The target is a tRNA/rRNA methyltransferase SpoU type domain-containing protein.

Target sequence: MDAYRWWRTEAIIADIDTRRHALHIAIENFENDSNIGTVVRTANAFAVDTVHIVGRKRWNRRGAMVTDRYQHLEHHPDTGSVMAYAAAHDLTVVAVDNTPGSVPLETAELPERCLLLFGQEGPGVTAEAQAGASMTVSIAQFGSTRSINAGVAAGIAMHAWIRQHADLENAW

Starting minibinder sequence: SIPEMIRELEAMLREAQQYSSEEAALLARIIRAILRKARKAKGTRPEVWTIEKQTRQARKLLIGLVKMENQ

Backbone model:
Amino acid sequence: MDAYRWWRTEAIIADIDTRRHALHIAIENFENDSNIGTVVRTANAFAVDTVHIVGRKRWNRRGAMVTDRYQHLEHHPDTGSVMAYAAAHDLTVVAVDNTPGSVPLETAELPERCLLLFGQEGPGVTAEAQAGASMTVSIAQFGSTRSINAGVAAGIAMHAWIRQHADLENAW
Amino acid sequence: SIPEMIRELEAMLREAQQYSSEEAALLARIIRAILRKARKAKGTRPEVWTIEKQTRQARKLLIGLVKMENQ
Repeated sequence: MDAYRWWRTEAIIADIDTRRHALHIAIENFENDSNIGTVVRTANAFAVDTVHIVGRKRWNRRGAMVTDRYQHLEHHPDTGSVMAYAAAHDLTVVAVDNTPGSVPLETAELPERCLLLFGQEGPGVTAEAQAGASMTVSIAQFGSTRSINAGVAAGIAMHAWIRQHADLENAW
Repeated sequence: SIPEMIRELEAMLREAQQYSSEEAALLARIIRAILRKARKAKGTRPEVWTIEKQTRQARKLLIGLVKMENQ
């Protein structure tokens, strides 16, 4: 790689790092066909610290629109791994799913040092991950079914954290 | 320690500022941002770990910058 191009890429990442939020995102990837690329693109826009992919290592990068170059990514083979990561980094795990026992995202106080965990469309967040989370929040729905697109749900939850914790003076 | 990292960051900033390139200006901006964080830090473990990581990144970038500027 050209030394200037490598240097500039690392410098851009370091520049973003000076304003990255304490927010982490985890996305379950145990089945095919997920919205991971879109979530990575959105996470980069909000300067999320790290996106954690839990399960299968491969995912379709086209939806990230090259933003995966600048967004920190970690892979975890299973739920135990990402939970251990959260504990080691003082992150509170909050599952985002519309299940019994969830509290409304719209009124929840989200932790500042937070890992928001999302499931795949269809099955939602695995039982193991929900059991390991400190809490589960749900996006309030008023229609006929629990079927918000998983990528859209991730964007809504990230923005809820931004509303509560981000310093808007650091926005561009 | 935070005080030691502040002194190191200040020295790195002075070195980067001896160059007039866009790359040097970007690195100087990065170092100033890290300094602001370090000067405000309460010394919690996550803060110290973050500032240490960013200081290492800045040092690596400075080494690369100096090499590019002197070729």

All structures and binding outcomes described here are computed predictions, not measurements.

What does L61→E, in the binder's third helix, do to the starting design? The variant is predicted to bind far more weakly. L61 nestles against target W7, E10 and A11 and makes a backbone hydrogen bond to W7, whereas with glutamate the model cannot place the binder reliably. A negative charge probably suits neither this largely nonpolar patch nor nearby E10. The starting design remains the reference, the best design so far.

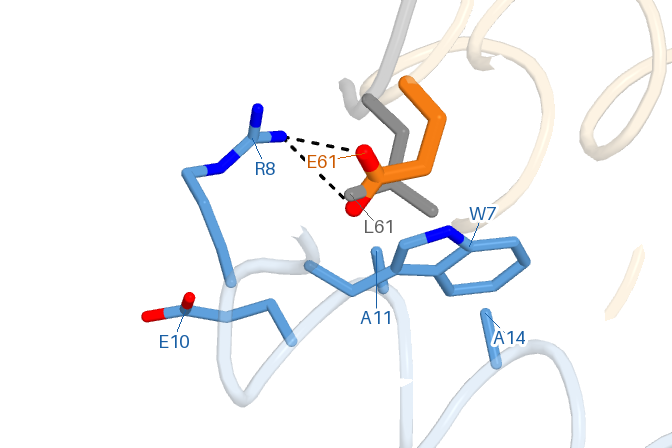
L61→E, with the old side chain in gray, the new one in orange and target W7, E10 and A11 in blue. In every panel, a dashed line is a polar contact in that particular model; the text follows the consensus of the predictions, so the two can differ.

How does Q54→L, in the same helix, fare? It is expected to be a stronger binder and becomes the reference. Glutamine's hydrogen bond to the backbone of target D17 gives way to leucine resting against D17 and T18. Binder K53 also gains a salt bridge to D17, and binder Q57 reaches target A14, suggesting that leucine helps the helix settle.

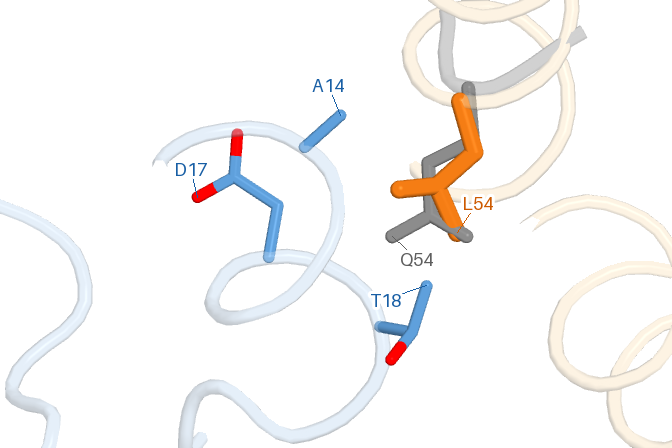
Q54→L beside target A14, D17 and T18.

What if position 61 takes a positive charge, through L61→K? This design scores far below the reference and is dropped. Lysine keeps the backbone hydrogen bond to target W7 and forms a salt bridge with E10, but loses A11. Binder I30 and Q57 both leave target A14, and binder K53 loses its bridge to target D17. The new charge pair apparently cannot replace leucine's nonpolar fit.

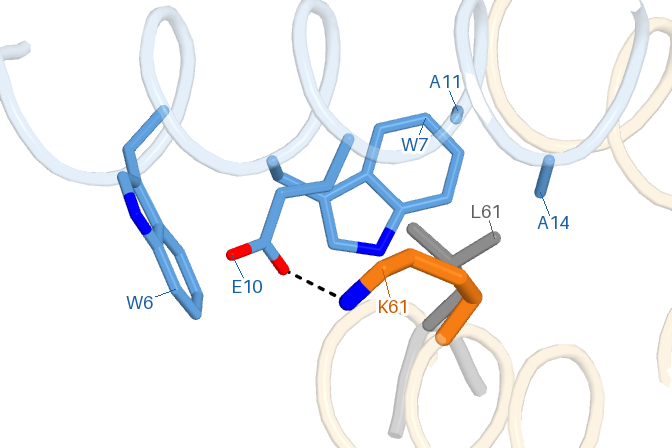
L61→K among target W7, E10, A11 and A14.

Does K53→R, also in the third helix, matter? Predicted binding is about the same, so the reference stands. Lysine has a salt bridge to target D17 and a hydrogen bond to H72, while arginine pairs with target D49 instead, possibly an even trade.

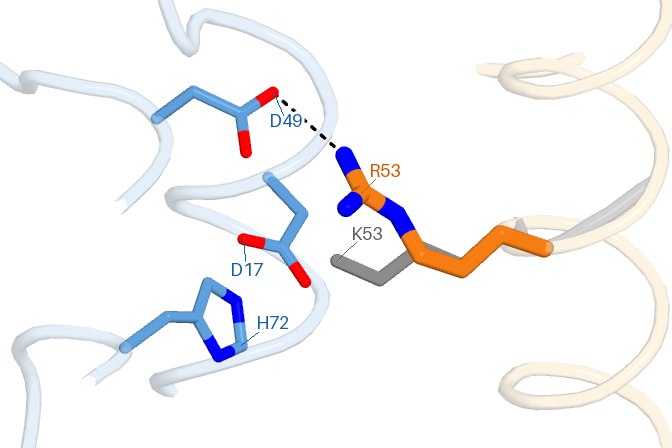
K53→R with target D17, D49 and H72.

What follows from shortening an acidic side chain in the second helix with E23→D? The variant scores level with the reference and is not kept. Both residues lie against target Y4 and W7 and form a salt bridge with R8, so the shorter reach seems sufficient.

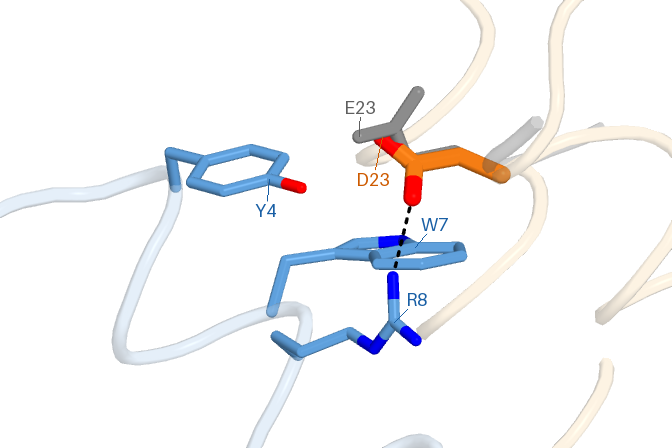
E23→D near target Y4, W7 and R8.

How does the design respond to I34→A, in the second helix? It is predicted to bind more tightly, and the replacement joins Q54→L in the reference. Isoleucine and alanine each only graze target T18, so the contacts do not explain the gain.

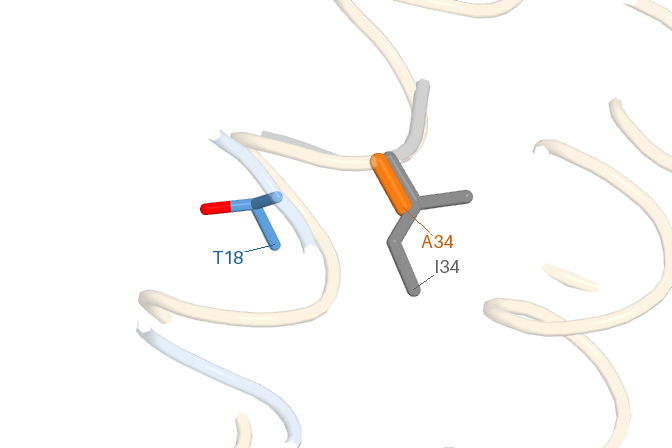
I34→A next to target T18.

With A34 in the binder, what does E23→D do? Expected binding again hardly moves, and E23 stays. Aspartate remains against target Y4 and W7, this time exchanging the salt bridge with R8 for a hydrogen bond to Y4. That bridge therefore looks dispensable.

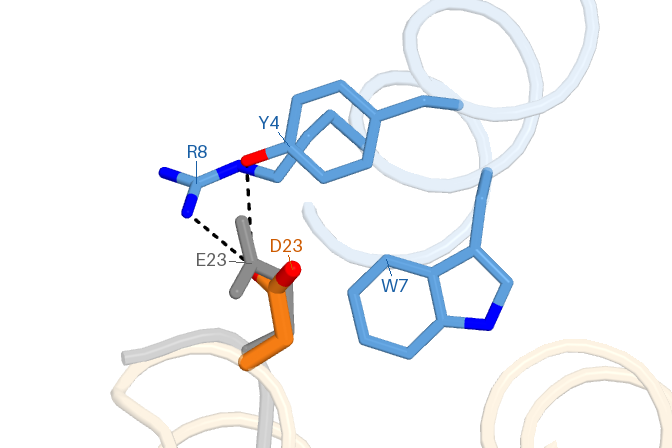
E23→D alongside target Y4, W7 and R8.

What happens when A33→F puts an aromatic ring on the second helix? By the model, the design is less likely to bind, so alanine is retained. Either side chain touches target T18, and the ring finds no additional partner. It may be too bulky or too hydrophobic for this spot, though the contacts alone do not settle the cause.

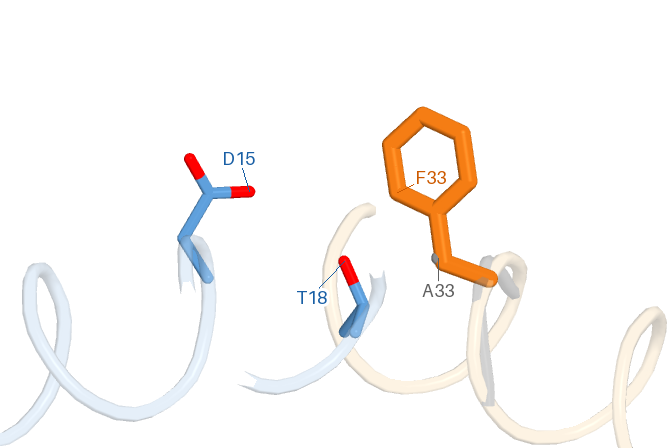
A33→F with target D15 and T18.

How does K53→R fare now that the reference carries I34→A? It scores above the reference and is carried forward. Lysine engages target D17 and H72; arginine lies against both and forms salt bridges with D17 and D49 together. Its broad charged group spanning both acids may outweigh its closeness to the positive target R20. In the earlier trial it bridged only to D49, so a replacement's value can depend on the surrounding sequence.

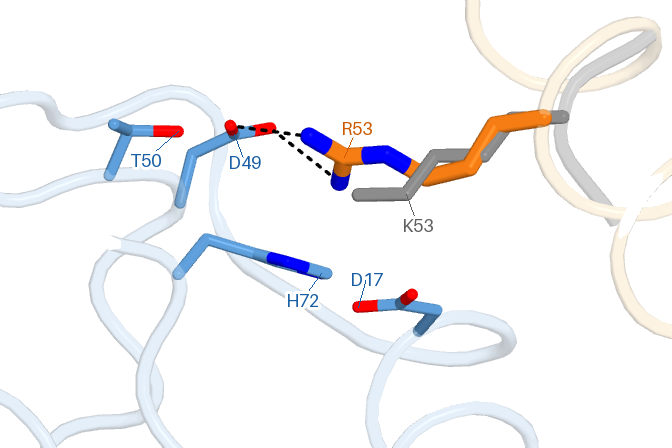
K53→R amid target D17, D49, T50 and H72.

What does L61→E do to this updated reference? The result is expected to be a far weaker binder and is discarded. Leucine's contacts with target W7, E10 and A11 again give way to a complex too uncertain to interpret. The gains elsewhere evidently do not offset a charge here.

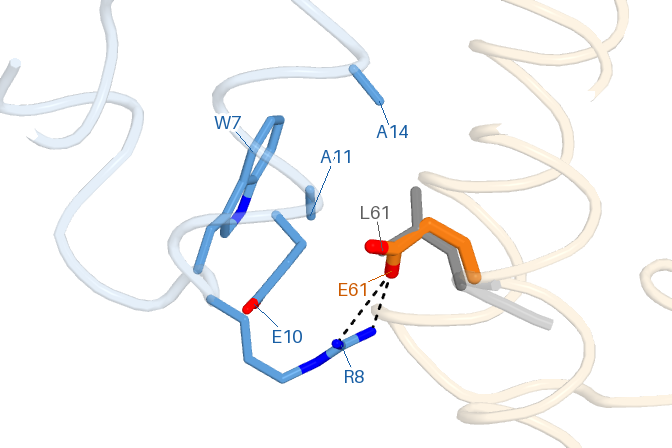
L61→E with target W7, R8, E10, A11 and A14.

Does L65→M, late in the third helix, make a difference? The design is about as likely to bind as before, by the model, and leucine stays. Both side chains lean on target W7, suggesting that either hydrophobic residue can cover this part of the ring.

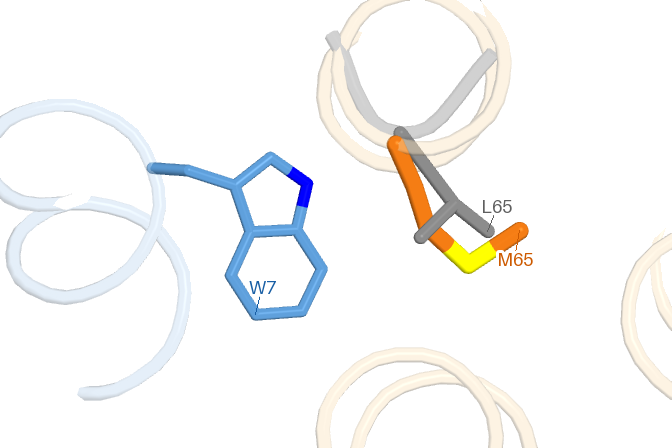
L65→M beside target W7.

What comes of reversing a charge with E23→K? Predicted binding is essentially unchanged, and the reference holds. Lysine gives up the hydrogen bond to target Y4 and the salt bridge with R8, yet still rests against Y4 and W7. Since glutamate, aspartate and lysine all perform alike, contact with the rings may matter more than charge.

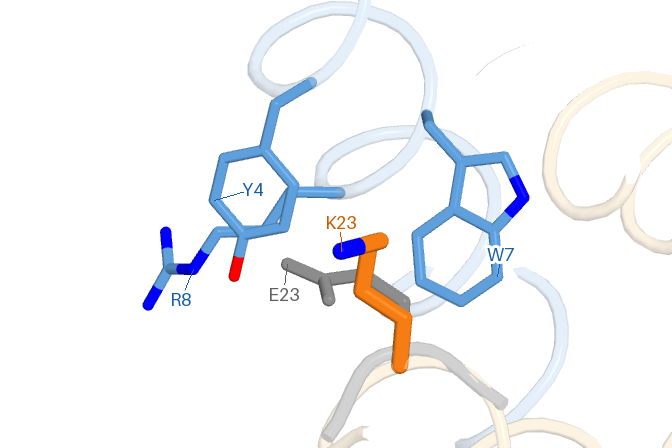
E23→K near target Y4, W7 and R8.

How does L27→E, one turn along the second helix, turn out? It is predicted to bind much more weakly and is not adopted. Leucine's contact with target W7 is replaced by a salt bridge to R8. Although binder L26 now reaches W7, binder E23 loses its packing against target Y4, K60 leaves target W6, and L61 loses its backbone hydrogen bond to W7. A charge here seems to unsettle both helices around the aromatic patch.

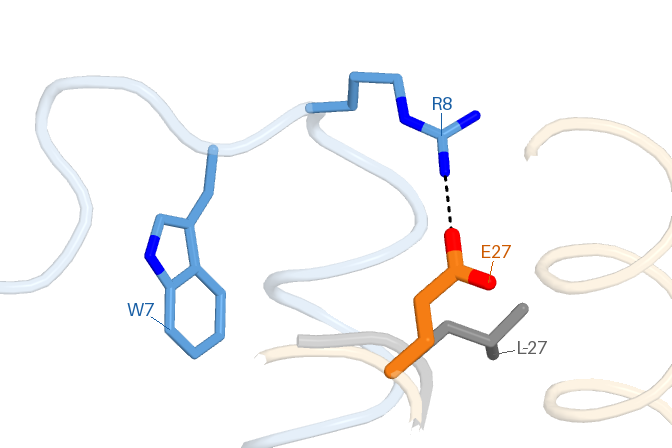
L27→E with target W7 and R8.

What does a polar side chain bring in A33→Q? The variant scores on a par with the reference, which keeps alanine. Glutamine preserves the contact with target T18 and adds a hydrogen bond to it, while binder W49 gains contact with target D90. The position thus appears to have room for more than alanine, but extra contacts need not improve the prediction.

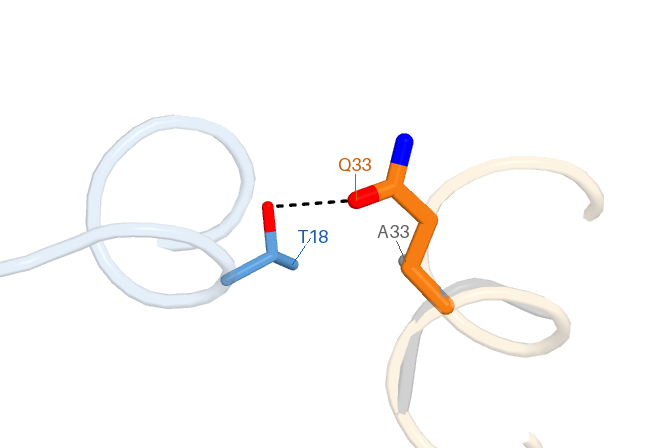
A33→Q next to target T18.

What is the effect of R45→K, near the start of the third helix? The design is expected to be neither a stronger nor a weaker binder, so arginine remains. Its salt bridge with target D90 dwindles to a glancing contact with lysine, implying that this pair contributes little.

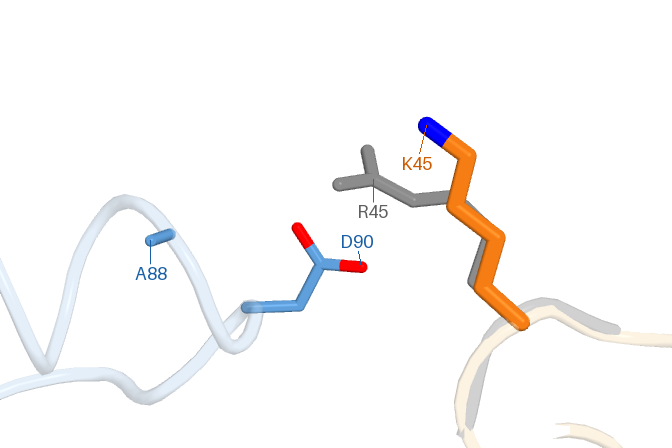
R45→K near target A88 and D90.

The best design overall carries I34→A, K53→R and Q54→L. It is predicted to bind far more tightly than the starting design, with a confidently modelled interface.

Final sequence: SIPEMIRELEAMLREAQQYSSEEAALLARIIRAALRKARKAKGTRPEVWTIERLTRQARKLLIGLVKMENQ

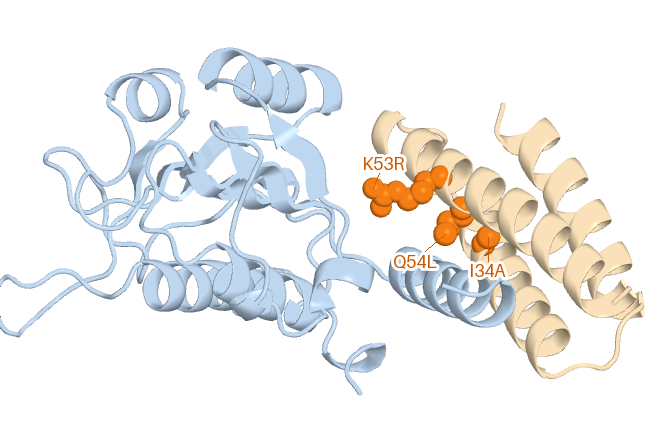
The final complex, with the target in pale blue, the binder in pale orange and side chains that differ from the start as orange spheres.

Against this target, the predictions favor hydrophobic cover for target W7 and its neighbors, supplied by binder L27, L61, L65 and M68. Leucine looks especially important at 27 and 61, while methionine serves equally at 65. Around target D17, T18 and D49, they favor leucine at binder position 54, alanine at 34 and, with that alanine present, arginine at 53 to span both acids. Binder position 23 accepts either charge, 45 takes arginine or lysine, and 33 takes alanine or glutamine. The choices to avoid are phenylalanine at 33 and, above all, glutamate at 27 or either charge at 61, even where a new salt bridge forms.